The target is serine acetyltransferase from Bacillota.

Target sequence: MKYDNKFKLFFKMLFRKHLIKKYNCSIGISAKVGNGLSTPHCFSIVIGKGVILGNNCTVFHNVTLGQNKDKYPIIGNNVIIYSGAKIIGNVRVGDNAIIGANAVVTKNVPKNAIVGGVPAKIIKYRGDKDGFY

Starting minibinder sequence: MTKEEMMESFRKIRELLKNGTDEEVEKVLDELADKYEGDKDPAYIQAELLENGKPKITLFAVKISDEGAHKFNQIAVIENEEQVDAAAKALLAQ

Predicted complex (target, then binder):
Amino acid sequence: MKYDNKFKLFFKMLFRKHLIKKYNCSIGISAKVGNGLSTPHCFSIVIGKGVILGNNCTVFHNVTLGQNKDKYPIIGNNVIIYSGAKIIGNVRVGDNAIIGANAVVTKNVPKNAIVGGVPAKIIKYRGDKDGFY
Amino acid sequence: MTKEEMMESFRKIRELLKNGTDEEVEKVLDELADKYEGDKDPAYIQAELLENGKPKITLFAVKISDEGAHKFNQIAVIENEEQVDAAAKALLAQ
């Protein structure tokens, strides 16, 4: 089943204008986000139109989640996306996946997978006992 | 901005999601954002028309740490008219 559905989606920040400098950071969100989104460093983050993020995701700085030709990433729950990662187009990222820093993700990521590199490849799965995660 | 004004904005957004243009929805969202007077951390409003044709509004409070980290906590949802009052109260408590 395709994950892109026909719907209208609007995302708008509500803030007092005189506080804009205090709370302003370089983050653009035009996507459907779940509860508990965390951005530990809110610089140069773009979560574009059509993207869906599940609950309790963590998105670090310099991350781009964007569409390509009317297809967009669908990110599961509890996903961690490390700094500099790019996830573009028709990509599904399974629950609990970890996207390594500066990874370029062009193919689906299974649940619990840890991926890295350009193009991103599976490094291991969470719960493996090799000591690195 | 009074609770009643905020409730009316939510109702207008929900109606325009069903029967309005994208520009009309964005205009009301912009007007709400211009009038919002919360004294605490920023809030976000997510307005959507679901594939079953029903409008849904989700409100987030954004907690900002001293180091600048942002955490988006859902504080209310409006899936029907009965939830409008509680959502307005939640947003005003920001």

All structures and binding changes described here are computed by a model that assesses predicted interfaces, and none is measured.

## Candidate 1

The mutations D39->H and H70->L give a predicted gain in binding. Binder loop position 39 trades a glancing contact with target R16 for one with F15. In the binder's third strand, L70 keeps the histidine's contacts with target C25 and C42 and its backbone pairing with T39. Leucine may suit these nonpolar cysteines better, though neither mutation is tested alone. Both enter the working design.

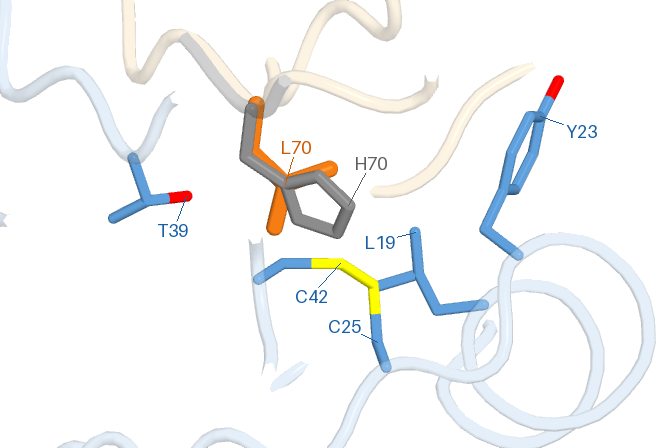
H70->L beside target C25, T39 and C42, with the old side chain gray, the new one orange and target residues blue. Each close-up shows one of several predicted models, with close polar atoms joined by dashes; the description keeps to bonds found in a majority of the models.

## Candidate 2

D22->E, E48->G and L49->K leave predicted binding about the same. Binder positions 22 (second helix) and 48 (first strand) lose their salt bridges to target K8 and K32, and the backbone of 49 switches partners from K8 to D4. New contacts with target Y3 may compensate. The working design stands.

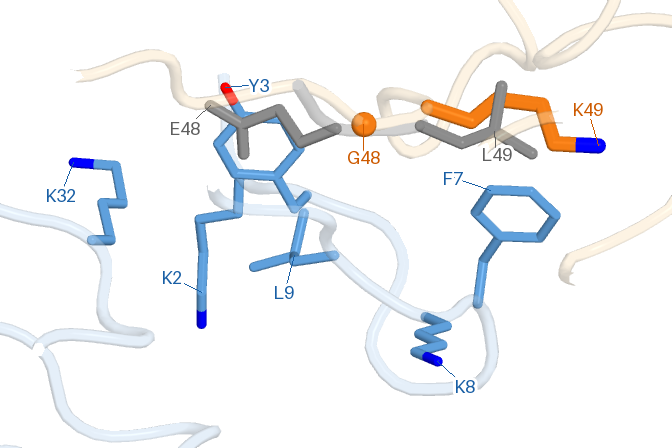
L49->K and E48->G near target Y3, F7, K8, L9 and K32.

## Candidate 3

Together, E26->L, Y44->L and I64->E are predicted to diminish binding, and are dropped. In the binder's first strand, Y44 reached target F11, K12, M13, I29 and V33, whereas leucine retains only K12. Second-strand E64 replaces nonpolar contacts with polar bonds to target H18, K22 and Y23. The binder shifts, and its helical positions 17, 22 and 26 all leave target F10, so the cause is hard to localize.

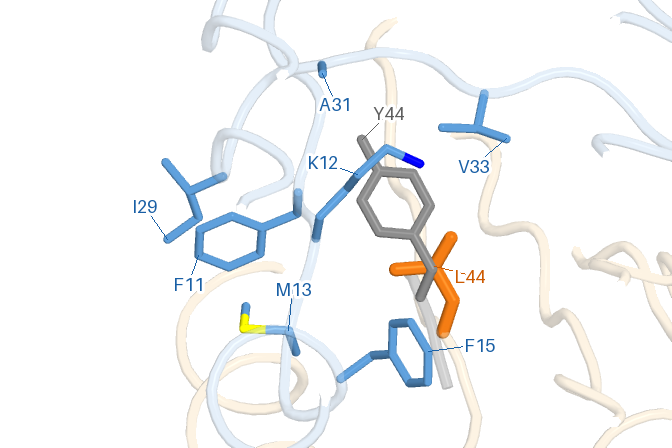
Y44->L among target F11, K12, M13, I29 and V33.

## Candidate 4

A predicted loss follows Q46->Y and L50->Y, so neither is kept. First-strand Q46 hydrogen-bonded to the target backbone at V33, while the larger tyrosine bonds at I29 instead. Binder Y50 gains contact with target F7 and K32, but the pose moves and binder L17, D22 and V25 separate from target F10, plausibly outweighing that addition.

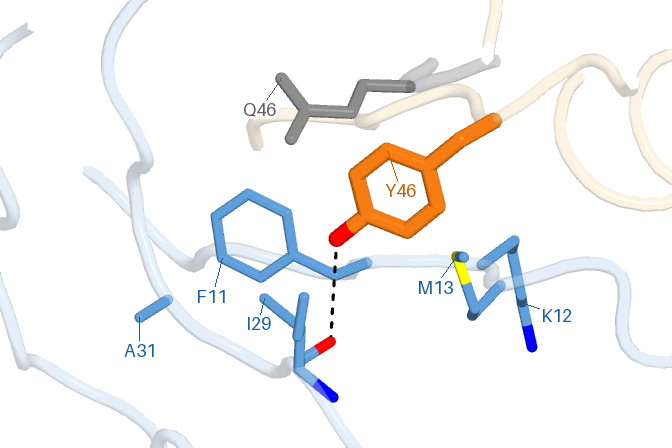
Q46->Y near target F11, K12 and I29, with the old binder overlaid on the new pose.

## Candidate 5

Y44->H, E48->W and A69->S produce a large predicted loss and are discarded. The model cannot place this binder reliably, so its contacts are unknown. The replaced residues had met the target's hydrophobic patch around F11 and M13, its K32 and its P40, respectively.

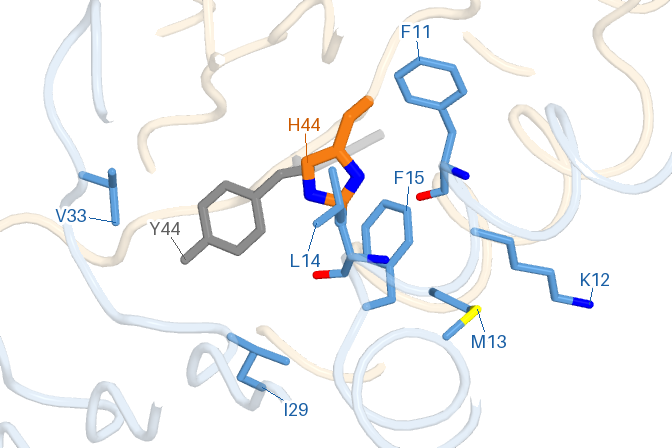
Y44->H with target F11, M13, I29 and V33.

## Candidate 6

With P42->V and I64->M, predicted binding falls sharply, and the working design is unchanged. Binder P42 lay against target F15 and L19, and binder I64 against L19 and Y23. No dependable arrangement emerges for the mutant. Proline may shape the loop entering the first strand, but its role cannot be separated from that of I64.

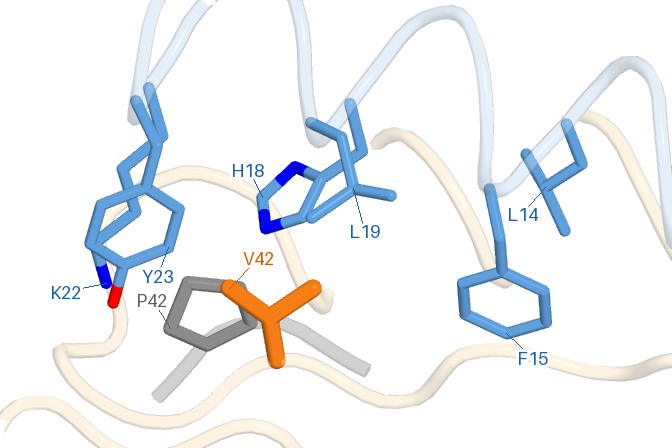
P42->V near target F15, L19 and Y23.

## Candidate 7

The pair Y44->A and A47->F is predicted to boost binding. Binder A44 gives up the tyrosine's hydrogen bond to target A31 and much of its reach, yet still meets F11 and M13. Further along the strand, F47 adds side-chain contact to its backbone pairing with target F10. Binder F60 now reaches target F11, perhaps because the tyrosine has made room. Both mutations carry forward.

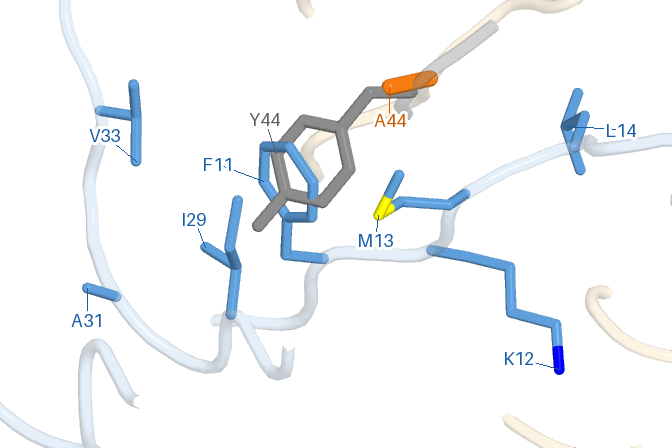
Y44->A facing target F11, M13, I29 and A31.

## Candidate 8

S65->N and A69->G make no appreciable difference to predicted binding and are set aside. Binder position 65, in the second strand, only grazes target Y23 with either residue. In the third strand, glycine loosens the contact with target P40, suggesting that the alanine methyl contributes little.

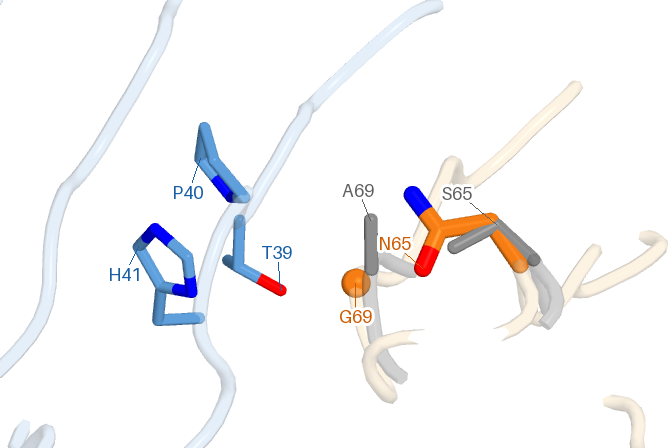
A69->G and S65->N, with target T39, P40 and H41.

## Candidate 9

Introducing A44->Y and F47->V brings a predicted loss. The tyrosine recovers its broad target contacts and its bond to A31, and V47 still touches target F10. However, binder Q46 and F60 lose target F11. A bulky residue at 44 may keep its neighbors from that ring, although the valine could also contribute. The working design retains A44 and F47.

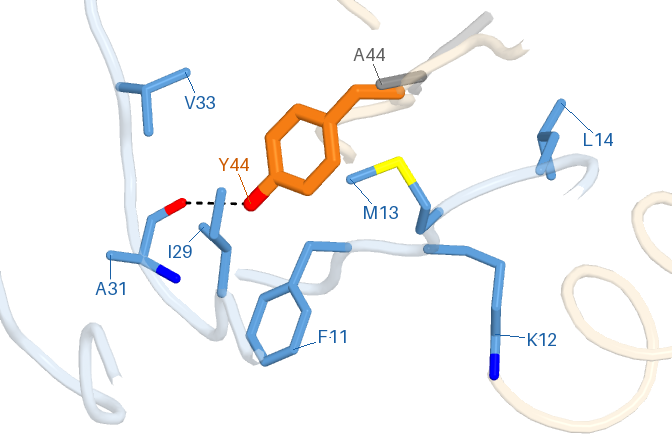
A44->Y among target F11, M13, I29, A31 and V33.

## Candidate 10

E48->I, S65->M and A69->Y are predicted to diminish binding greatly, and none is adopted. Binder I48 touches target F7, L9 and K32 but cannot pair with the lysine's charge. M65 finds no stable partner, Y69 lies against target T39 and P40, and binder I64 loses target L19. The missing salt bridge may matter, but candidate 2 tolerated its absence.

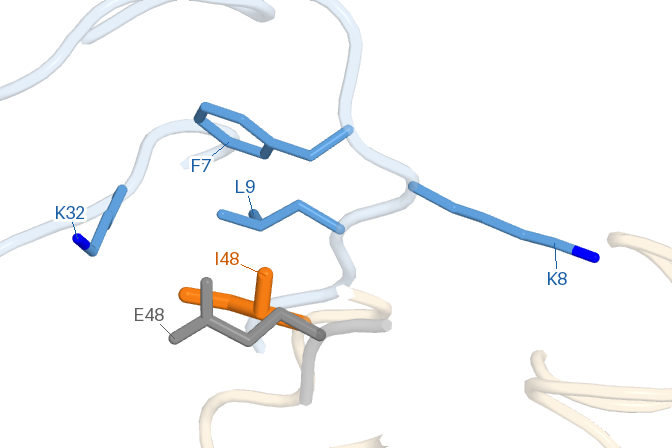
E48->I beside target F7, L9 and K32.

## Candidate 11

Predicted binding holds steady with D22->N and E51->D, which are not retained. Binder N22 exchanges the salt bridge to target K8 for hydrogen bonds to the backbone of D4 and F7, while the shorter loop residue D51 loses target F7. Binder E26 gains a salt bridge to target K12, so the rearrangements may roughly cancel.

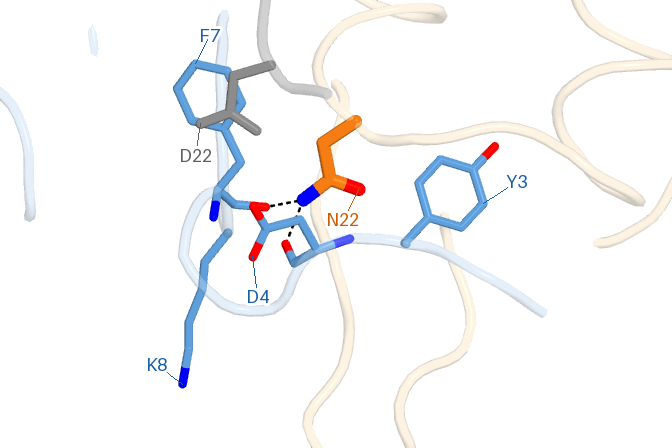
D22->N near target Y3, D4, F7 and K8, with the old binder overlaid on the new pose.

## Candidate 12

Combining F47->A, S65->N and A69->G yields a predicted gain, and all three join the working design. Binder A47 keeps only its backbone pairing with target F10, while binder E26 and A33 engage target K12 and binder L49 regains K8. The last two mutations were neutral in candidate 8, which points to removal of the phenylalanine. Its ring may have crowded the binder's helices around target F10, which would also suggest that Y44->A drove the gain in candidate 7.

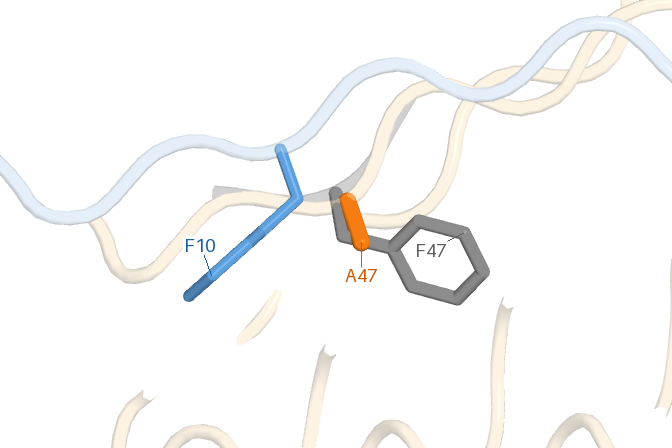
F47->A opposite target F10.

## Candidate 13

A large predicted loss accompanies E37->A, A43->E and F60->K, and they are dropped. Previously, binder loop residue E37 hydrogen-bonded to the target backbone at K17, A43 paired with target L14, and F60 touched target F11. The new complex is too uncertain to interpret, though placing charges beside two hydrophobic target residues is a plausible cost.

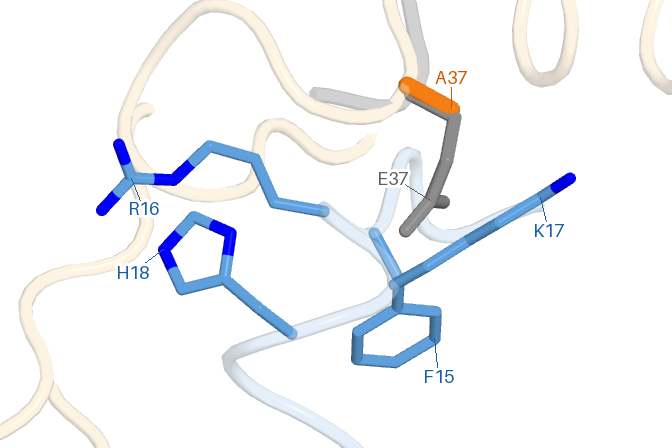
E37->A near target R16 and K17.

## Candidate 14

The conservative mutations I45->L, A47->V and L49->I have little effect on predicted binding. These first-strand residues keep their backbone pairing with target K12, F10 and K8, respectively, although binder E26, A33 and the side chain at 45 lose contact with K12. Modest aliphatic changes appear tolerated here, and the working design stays.

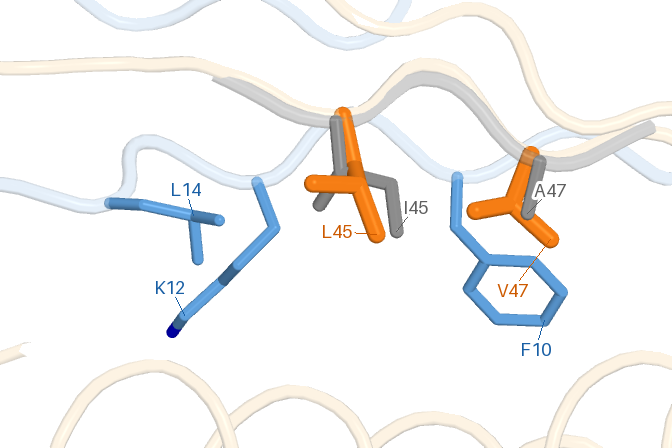
I45->L and A47->V along target F10, K12 and L14.

## Candidate 15

A44->V, A47->Y and K71->S lower predicted binding steeply and are not kept. Binder V44 meets the same target residues as alanine, while third-strand S71 largely relinquishes the lysine's contacts with target G36 and S38. Y47 rests against target F10 as binder L17 leaves it, and binder L17 and G20 lose their backbone bonds to target K8. The tyrosine may displace this end of the first helix.

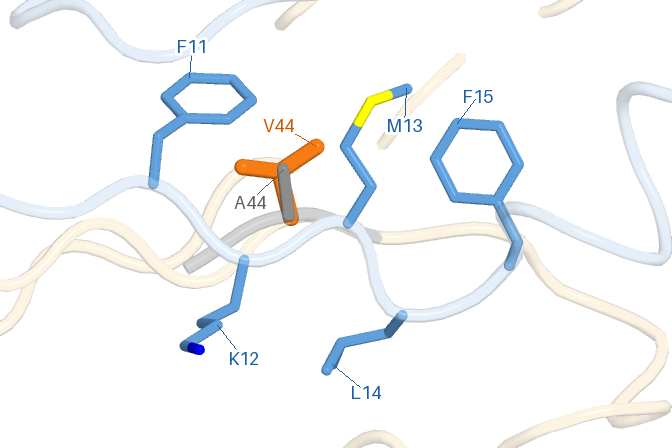
A44->V beside target F11 and M13.

## Candidate 16

For D30->F, E37->Y and A47->Y, the model predicts a large loss, leaving the working design as it is. Second-helix F30 forfeits a salt bridge to target K12 and touches F10 instead, and binder Y37 lacks the hydrogen bond to target K17. Binder L17 and G20 lose the same contacts as in candidate 15, which strengthens the suspicion of Y47, the shared mutation.

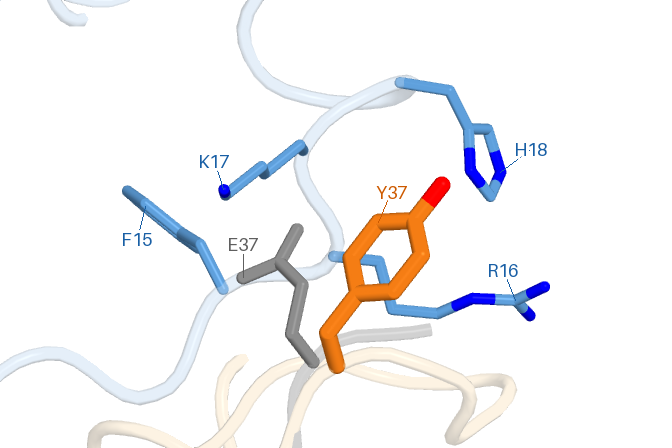
E37->Y near target R16 and K17.

## Candidate 17

A43->N, E48->I and L70->Y are predicted to weaken binding severely and are discarded. They replace binder residues that met target L14, K32, and I27 and C42, respectively. Without a trustworthy model of the complex, the loss cannot be assigned to any one of them.

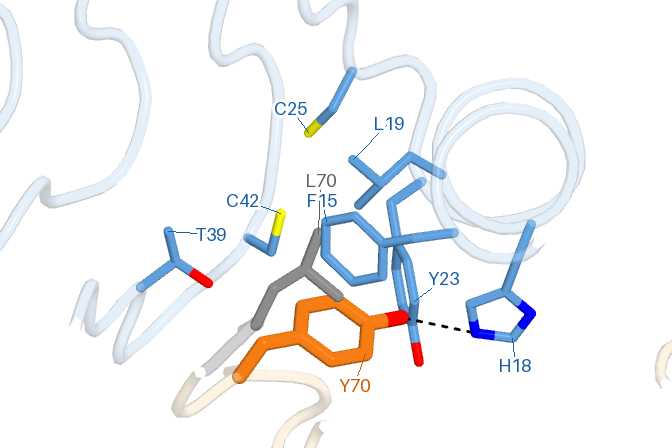
L70->Y near target Y23, C25, T39 and C42.

## Candidate 18

G69->D and L70->E result in a large predicted loss and are not adopted. Binder D69 hydrogen-bonds to the target backbone at H41, and E70 adds a bond to target T39 but loses I27. These bonds probably fail to repay the cost of drawing two adjacent carboxylates out of water onto a mostly nonpolar surface.

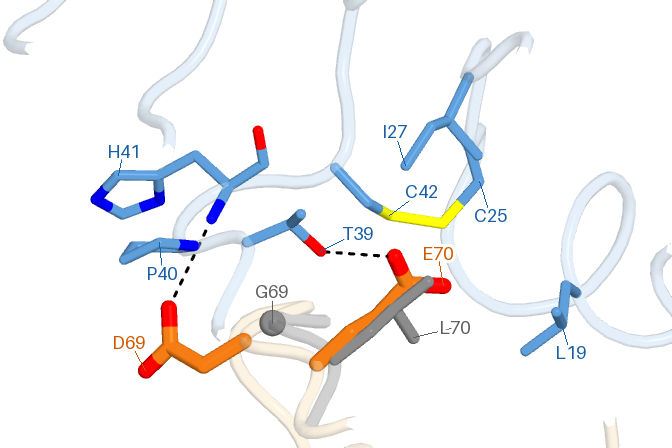
L70->E and G69->D among target I27, T39, P40, H41 and C42.

## Final design

Candidate 12 is the best design overall, with a confidently modelled interface and a large predicted gain over the start. It carries D39->H, Y44->A, S65->N, A69->G and H70->L.

Final sequence: MTKEEMMESFRKIRELLKNGTDEEVEKVLDELADKYEGHKDPAAIQAELLENGKPKITLFAVKINDEGGLKFNQIAVIENEEQVDAAAKALLAQ

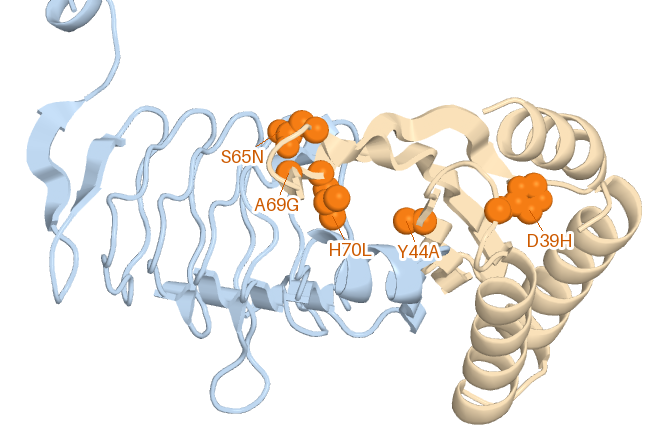
The final complex, with the target pale blue, the binder pale orange and side chains that differ from the start as orange spheres.

The predictions favor a binder that pairs backbone to backbone with two stretches of the target. Binder positions 43, 45, 47 and 49 run along target L14, K12, F10 and K8, while 70 and 72 pair with T39, L37 and G36. Alanine is favored at 44 and 47, with valine tolerated at 47 and medium aliphatic residues at 45 and 49. This appears to leave target F10 accessible to the binder's helices, including L17, V25 and L29, and target F11 to binder Q46, F60 and F72.

The best-ranked design also places leucine at 70 against target I27 and C42, and isoleucine at 64 against target L19 and Y23. Its acidic E26 and D30 meet target K12, E48 meets target K32, and E37 bonds to the target backbone at K17.

The predictions generally disfavor aromatic bulk at binder positions 44, 46 and 47, and new charges facing nonpolar surface at 43, 60, 64, 69 and 70. Because mutations came in groups, these preferences are inferences, and additional contacts at a mutated residue often accompany a predicted loss overall.